Tuning a minibinder against a bacterial deaminase

A tryptophan, set in a helix among other aromatic residues, marked the binding site on this bacterial deaminase. Around it lay polar side chains, acidic residues and exposed backbone.

Target sequence: MRKLKLQMNITIDGFVGRKNGELDWMLTETDEKQIQYLKSITKNTDTILLGRNMAETAIPHWQEIAESGVENSETEFAKFFTETQKIIFSKTLKNSDAKNATIENGALNEAIRKLKTKSGSDMIVYGGARFVSSLLAENLIDELNLFVHPVSLGKGLSIFNAESKLKLTKSEFYNNGIVLHQYELK

Starting 68-residue minibinder: SEKEKTLKRLRRILKILKKMRLEELIEEAKAAIKEVEDSDDDEEIEEIIAKMLKLFMENVPFAAILQF

Structure prediction before any mutation:
């Protein structure tokens, strides 16, 4: 069956943002192995799942970069994001002008379980916190790909709302101090 | 309109800069919005957005936009 993969950046104490969603804690230094890992998880991916707020920001942003004419790793990701089918989950949004995007108005659980039974490759979600928290609460995410930053916030936004046991499947550290934790869920 | 499209782009940039708490760039984005609002010169408007996009890309990690 098709997997739903999460990729997110998280602090060592488990937060994906400050209480108001600020992301200024995130390291800006990149590492080539980290970039290669990000590319690797998109190779077998044909669908991106988005909440409305992220769709309104991320889709036009990445489309502008994909059309910029500059060739780098950021542009390469922008082309992937723009060209890949996107499903925007929203009960209030009726239409979208976004390239390669459709709107899903139905119940989250039923819609995603139906997607998993269709033929295709894997699906990915990147954020935001509320959308991802809803996916985790419904046990819809199959694989976590967490970049753990060497930062502690003490409090903030969490995506985890329930007790869960995970199986570590891959770990990798980078020269910028970030550690990849890849987990399987059941 | 092209002006309205540019304002929408600048407001999106401003929202992200606020999430990154980049205070100096937040003020630059607010100024850029006002300059575009006050201009009828398409070449001037294009220069404003190009400058702002360059600053944005130099200072905001792309992963932050995905995690928003």
């Amino acid at each position: 069956m098709r997997k739903l993969k999460l990729q997110m950046n998280i602090t060592i104490d488990g937060f994906v943002g400050r209480k108001n969603g600020e992301l200024d804690w995130m390291l800006t230094e990149t590492d080539e192995k980290q970039i290669q890992y990000l590319k690797s998880i998109t190779k077998n991916t044909d669908t991106i799942l988005l909440g409305r707020n992220m769709a309104e920001t991320a889709i036009p942003h990445w489309q502008e970069i994909a059309e910029s004419g500059v060739e780098n790793s950021e542009t390469e990701f922008a082309k992937f994001f723009t060209e890949t089918q996107k499903i925007i989950f929203s009960k209030t949004l009726k239409n979208s002008d976004a390239k390669n995007a459709t709107i899903e108005n139905g119940a989250l659980n039923e819609a995603i379980r139906k997607l998993k039974t269709k033929s295709g490759s894997d699906m990915i979600v990147y954020g935001g916190a509320r959308f991802v928290s809803s996916l985790l609460a419904e046990n819809l995410i199959d694989e976590l790909n967490l970049f753990v930053h060497p930062v502690s916030l003490g409090k903030g936004l969490s995506i985890f709302n329930a007790e869960s046991k995970l199986k570590l499947t891959k770990s990798e550290f980078y020269n910028n101090g970030i550690v990849l934790h890849q987990y399987e869920l059941k | 309109s092209e002006k309205e499209k540019t304002l929408k782009r600048l407001r999106r940039i401003l929202k992200i800069l606020k999430k990154m708490r980049l205070e100096e760039l937040i003020e630059e984005a607010k100024a850029a919005i006002k300059e575009v609002e006050d201009s009828d010169d398409d070449e001037e408007i294009e220069e404003i957005i190009a400058k702002m996009l360059k600053l944005f890309m130099e200072n905001v990690p792309f992963a932050a936009i995905l995690q928003f």

All structures and binding effects here were computed, and confirming them would take experiments.

At the start, the binder's fourth helix rested against that tryptophan, the target's Trp62. Its first helix ran past the target's Glu64, Thr57 and Leu23.

Round 1 combined F56R/P61L/Q67M and ranked lower than the start. In the binder's tail, Gln67 had hydrogen-bonded to the target's Asn9 side chain and the backbone of Asn9 and Val16. Methionine, lacking an amide, kept only the packing against the target's Met8. That loss may have outweighed a new salt bridge from binder Arg56 to target Glu74, though the mutations' effects could not be separated.

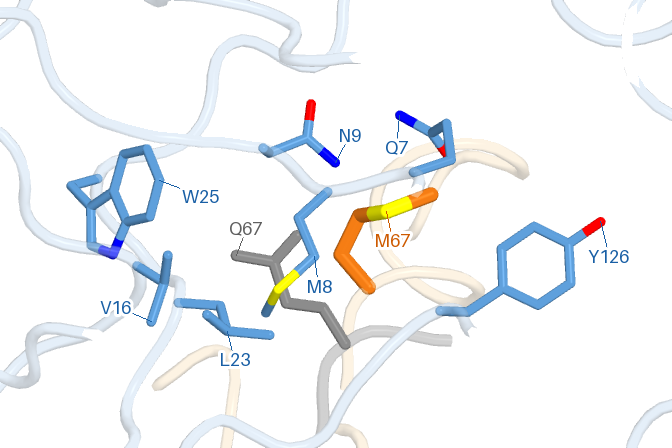
Q67M near the target's Met8, Asn9 and Val16, with the old side chain gray, the new one orange and target residues blue. In every panel, a dashed line is a polar contact in that particular model; only those that persist from model to model count as bonds in the text.

Round 2 tried P61M alone, and the design was predicted to bind more weakly. Both side chains touched the target's Thr28, so the contacts explained little. Proline restricts the backbone and may have steadied the loop leading into the fourth helix.

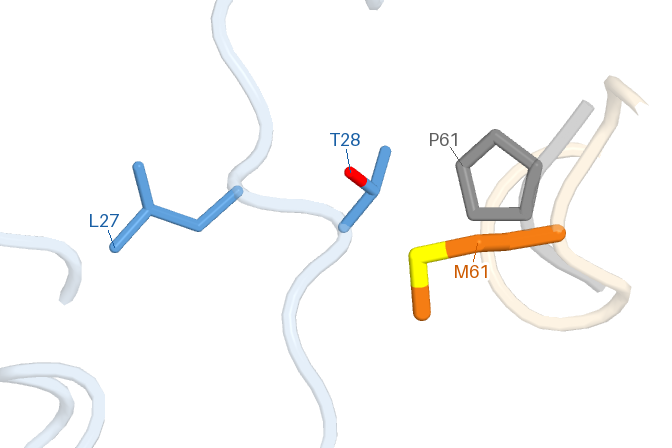
P61M beside the target's Leu27 and Thr28.

In round 3, F62E/A63M/Q67K ranked far lower. No reliable bound arrangement emerged. The binder's Phe62 had lain against the target's Trp62, Glu74 and Phe77, where a negative charge would plausibly be unwelcome, but either of the other mutations could also have contributed.

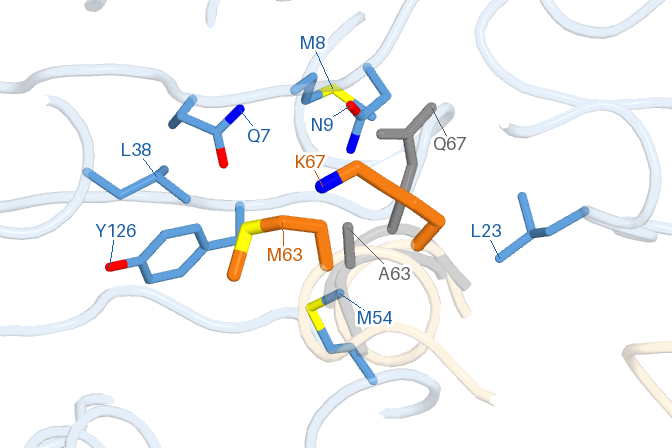
Q67K and A63M near the target's Met8, Asn9 and Leu38.

Round 4 introduced I13K, which ranked far higher than the start. Ile13, in the binder's first helix, had made no lasting contact with the target. Lysine formed a salt bridge with the target's Glu64, joining the binder's Arg9 and Arg12, and this added charge pairing probably drove the gain. The third helix also made new contacts, Leu53 with the target's Glu64 and Met57 with its Ser68 and Val70. I13K was carried forward.

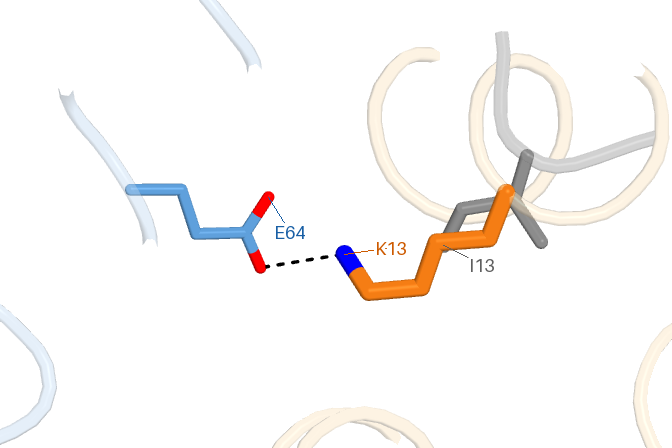
I13K beside the target's Glu64.

With K19E/L66I/Q67R, round 5 was predicted to bind much more weakly than the best design so far. Binder position 19 kept its backbone hydrogen bond to the target's Leu23. Isoleucine, which branches closer to the backbone, lost the fit of Leu66 against the target's Trp62, Phe77 and Tyr126, while arginine lost the hydrogen bonds of Gln67. Either loss could have mattered.

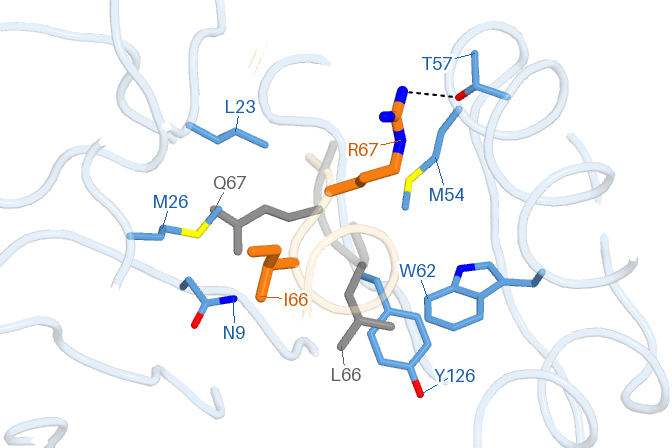
Q67R and L66I among the target's Asn9, Leu23, Trp62 and Tyr126.

F62M, in round 6, left the ranking about the same. Methionine still touched the target's Trp62, Glu74 and Phe77, although phenylalanine had also reached its Ile35, Leu38 and Ser73. A flexible hydrophobic chain apparently could stand in for the ring. The binder kept Phe62.

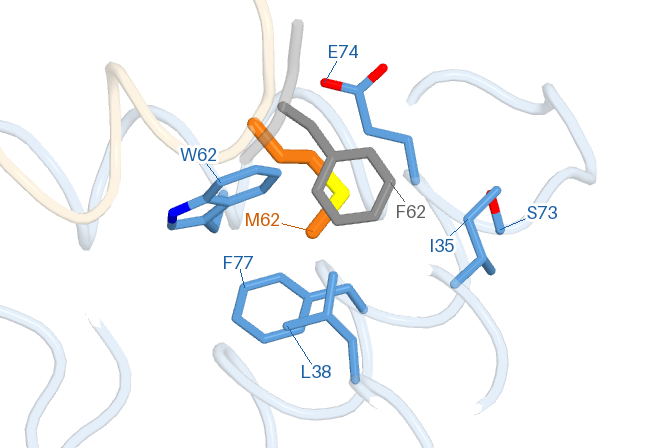
F62M among the target's Leu38, Trp62, Glu74 and Phe77.

Round 7 brought R12H/I16H/A64S and ranked far lower. The binder could not be placed with confidence. Previously its Arg12 had paired with the target's Glu64, Ile16 had touched the target's Thr57, and Ala64 had met the target's Met26. Histidine is shorter than arginine and mostly neutral, so a lost salt bridge was one possible cause.

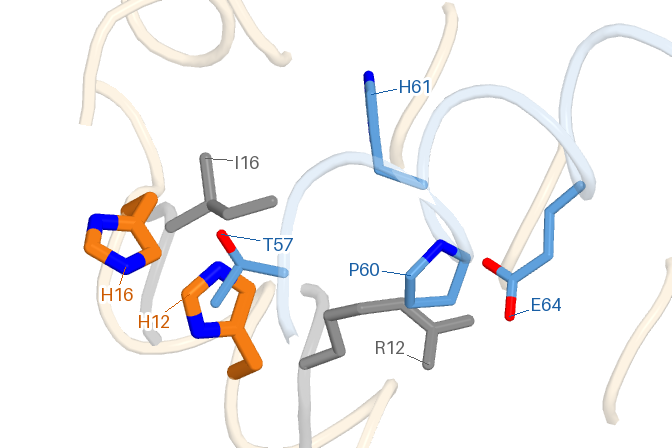
R12H and I16H near the target's Thr57, Pro60, His61 and Glu64.

Round 8 reversed a charge with R9E and was predicted to bind more weakly. The salt bridge from this first-helix position to the target's Glu64 gave way to neighboring negative charges, which presumably repelled each other.

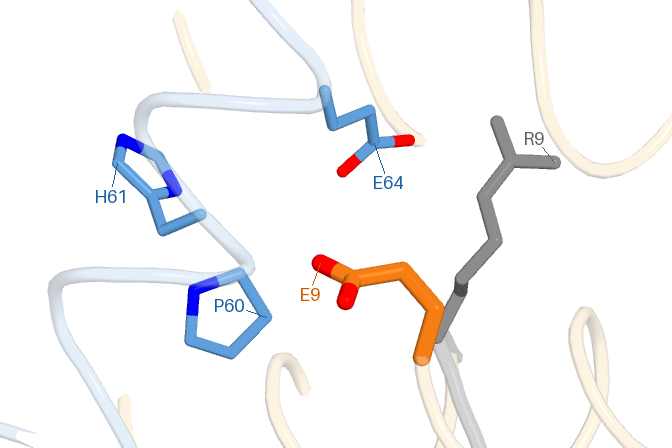
R9E near the target's Pro60, His61 and Glu64.

At the same position, R9V ranked far lower than the best design so far in round 9. Valine touched the target's Glu64 but could not pair with its charge, and the third helix lost contact with the target's Glu64, Ser68 and Val70. Both replacements suggested a preference for arginine, though the contacts did not clearly explain why valine fared worse than glutamate.

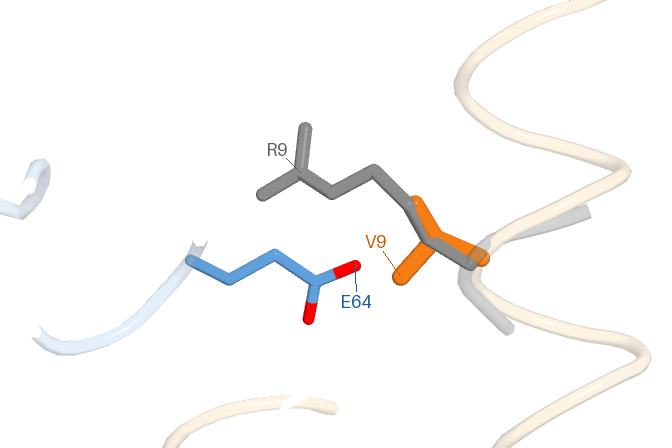
R9V beside the target's Glu64.

Round 10 tested K15W/A63T/I65V, and the design was predicted to bind more tightly. In the first helix, Trp15 lay against the target's Thr57, which lysine had only grazed. In the fourth, Thr63 replaced alanine's backbone hydrogen bond to the target's Asn9 with one from its side chain, and also touched the target's Leu38. The smaller Val65 preserved isoleucine's contacts with the target's His61 and Trp62. Added packing may have helped, but no single mutation could be credited. All three were carried forward.

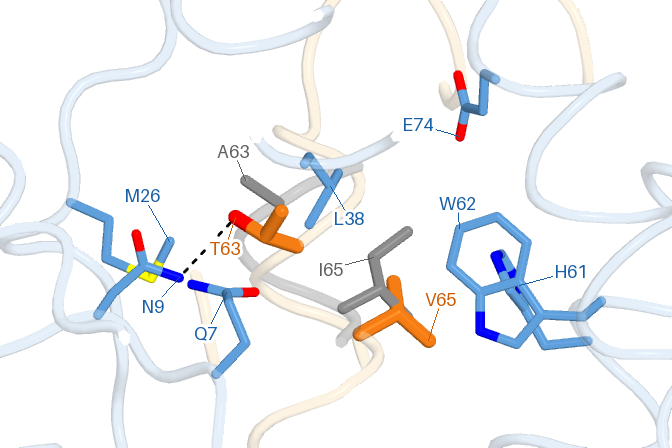
I65V and A63T near the target's Asn9, Leu38, His61 and Trp62.

R12K/F62L/Q67Y ranked far lower in round 11. Although still positive, the binder's Lys12 lost arginine's salt bridge to the target's Glu64 and its packing against Pro60 and His61. Leu62 no longer reached the target's Ile35. Tyr67 still hydrogen-bonded to the target's Asn9 but not to its Val16. Side-chain shape and reach seemed to matter even where the general chemistry was conserved.

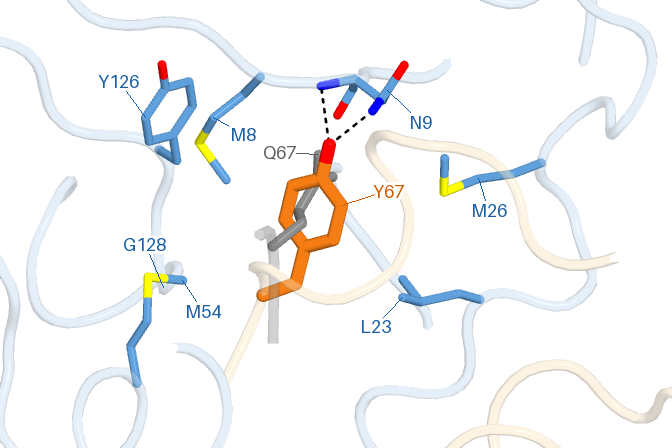
Q67Y near the target's Met8, Asn9 and Leu23.

Round 12, K19M/D41S/A50M, made little difference to predicted binding. The binder's Met19 traded a hydrogen bond to the target's Asn20 backbone for packing against Gly21 and Glu22, while keeping the backbone bond to Leu23. Binder positions 41 and 50 made little or no target contact before or after. None was kept.

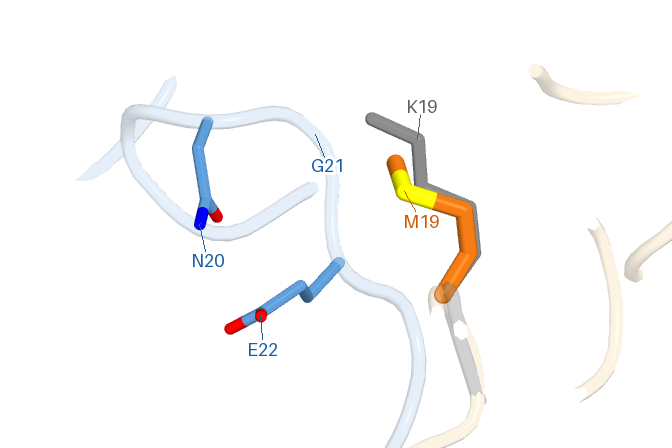
K19M beside the target's Asn20, Gly21 and Glu22.

In round 13, R21Y/I49L/F56V ranked about level with the best design so far and was set aside. In the binder's loop, tyrosine gave up the salt bridges of Arg21 to the target's Glu22 and Asp24. It also hydrogen-bonded to Glu22 and removed a positive charge near the target's Arg18, which may have compensated. In the third helix, position 49 stayed peripheral and Val56 only brushed the target's His61. The binder's Arg9 lost its salt bridge too, a hint that this bond alone did not explain its value.

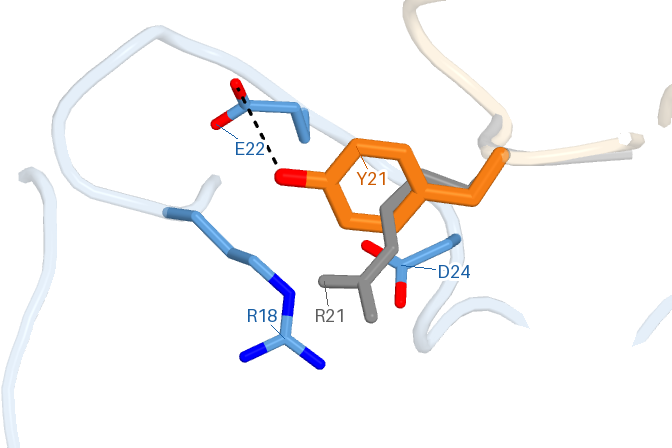
R21Y near the target's Arg18, Glu22 and Asp24.

Round 14 applied K18M/K19R/L66T and was predicted to bind more weakly. Binder position 18 was marginal to the interface, and Arg19 lost lysine's hydrogen bond to the target's Asn20. Thr66 retained leucine's contacts with the target's Trp62, Phe77, Phe81 and Tyr126, but a smaller, polar side chain probably suited that aromatic pocket less well.

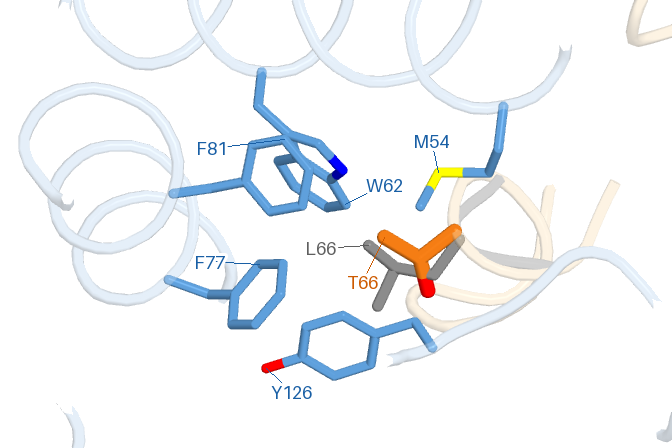
L66T among the target's Trp62, Phe77, Phe81 and Tyr126.

Round 15 made the mutation E28K, and the ranking was essentially unchanged. Neither side chain at this second-helix position engaged the target steadily, and the binder kept Glu28.

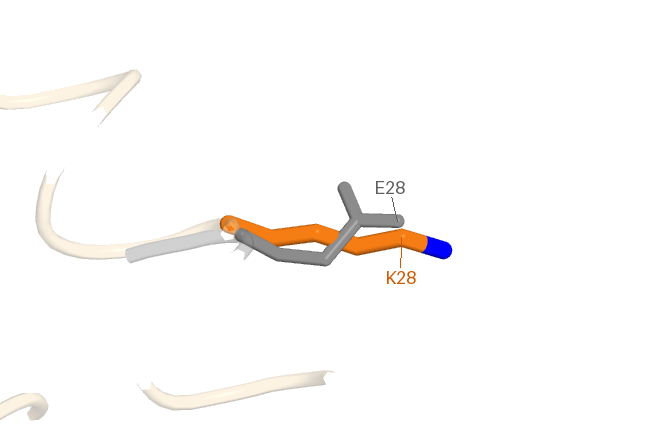
E28K, with no target residue close enough to be drawn.

The best design overall came from round 10 and carried I13K/K15W/A63T/I65V. It ranked far higher than the start, with a confidently predicted interface.

Final sequence: SEKEKTLKRLRRKLWILKKMRLEELIEEAKAAIKEVEDSDDDEEIEEIIAKMLKLFMENVPFTAVLQF

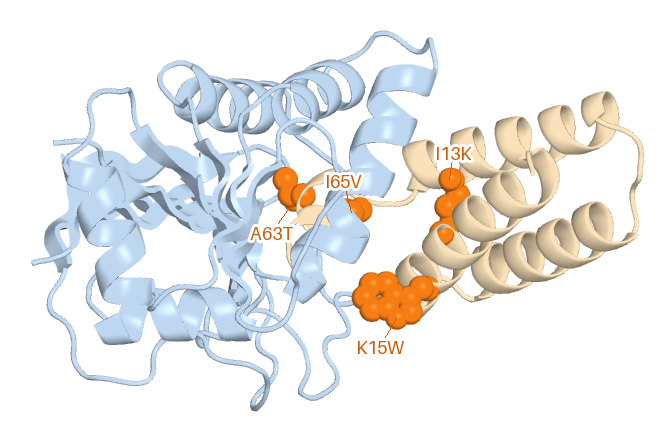
The final complex, with the target pale blue, the binder pale orange and the side chains that differ from the start as orange spheres.

Taken together, the predictions favored a positive cluster of binder Arg9, Arg12 and Lys13 around the target's Glu64, with Lys13 the clearest single gain. They also favored hydrophobic side chains around the target's Trp62: phenylalanine or methionine at binder position 62, valine or isoleucine at 65, and leucine at 66. The binder's Gln67 and Thr63 supplied hydrogen bonds to the target's Asn9, and Trp15 covered the target's Thr57, although these, like positions 65 and 66, were changed only in combinations. Binder positions 19, 21 and 56 appeared more tolerant. The predictions argued against replacing the binder's Arg9 or Pro61 and, less directly, against shortening Arg12, putting polar or charged groups at 62 or 66, or giving up the amide of Gln67.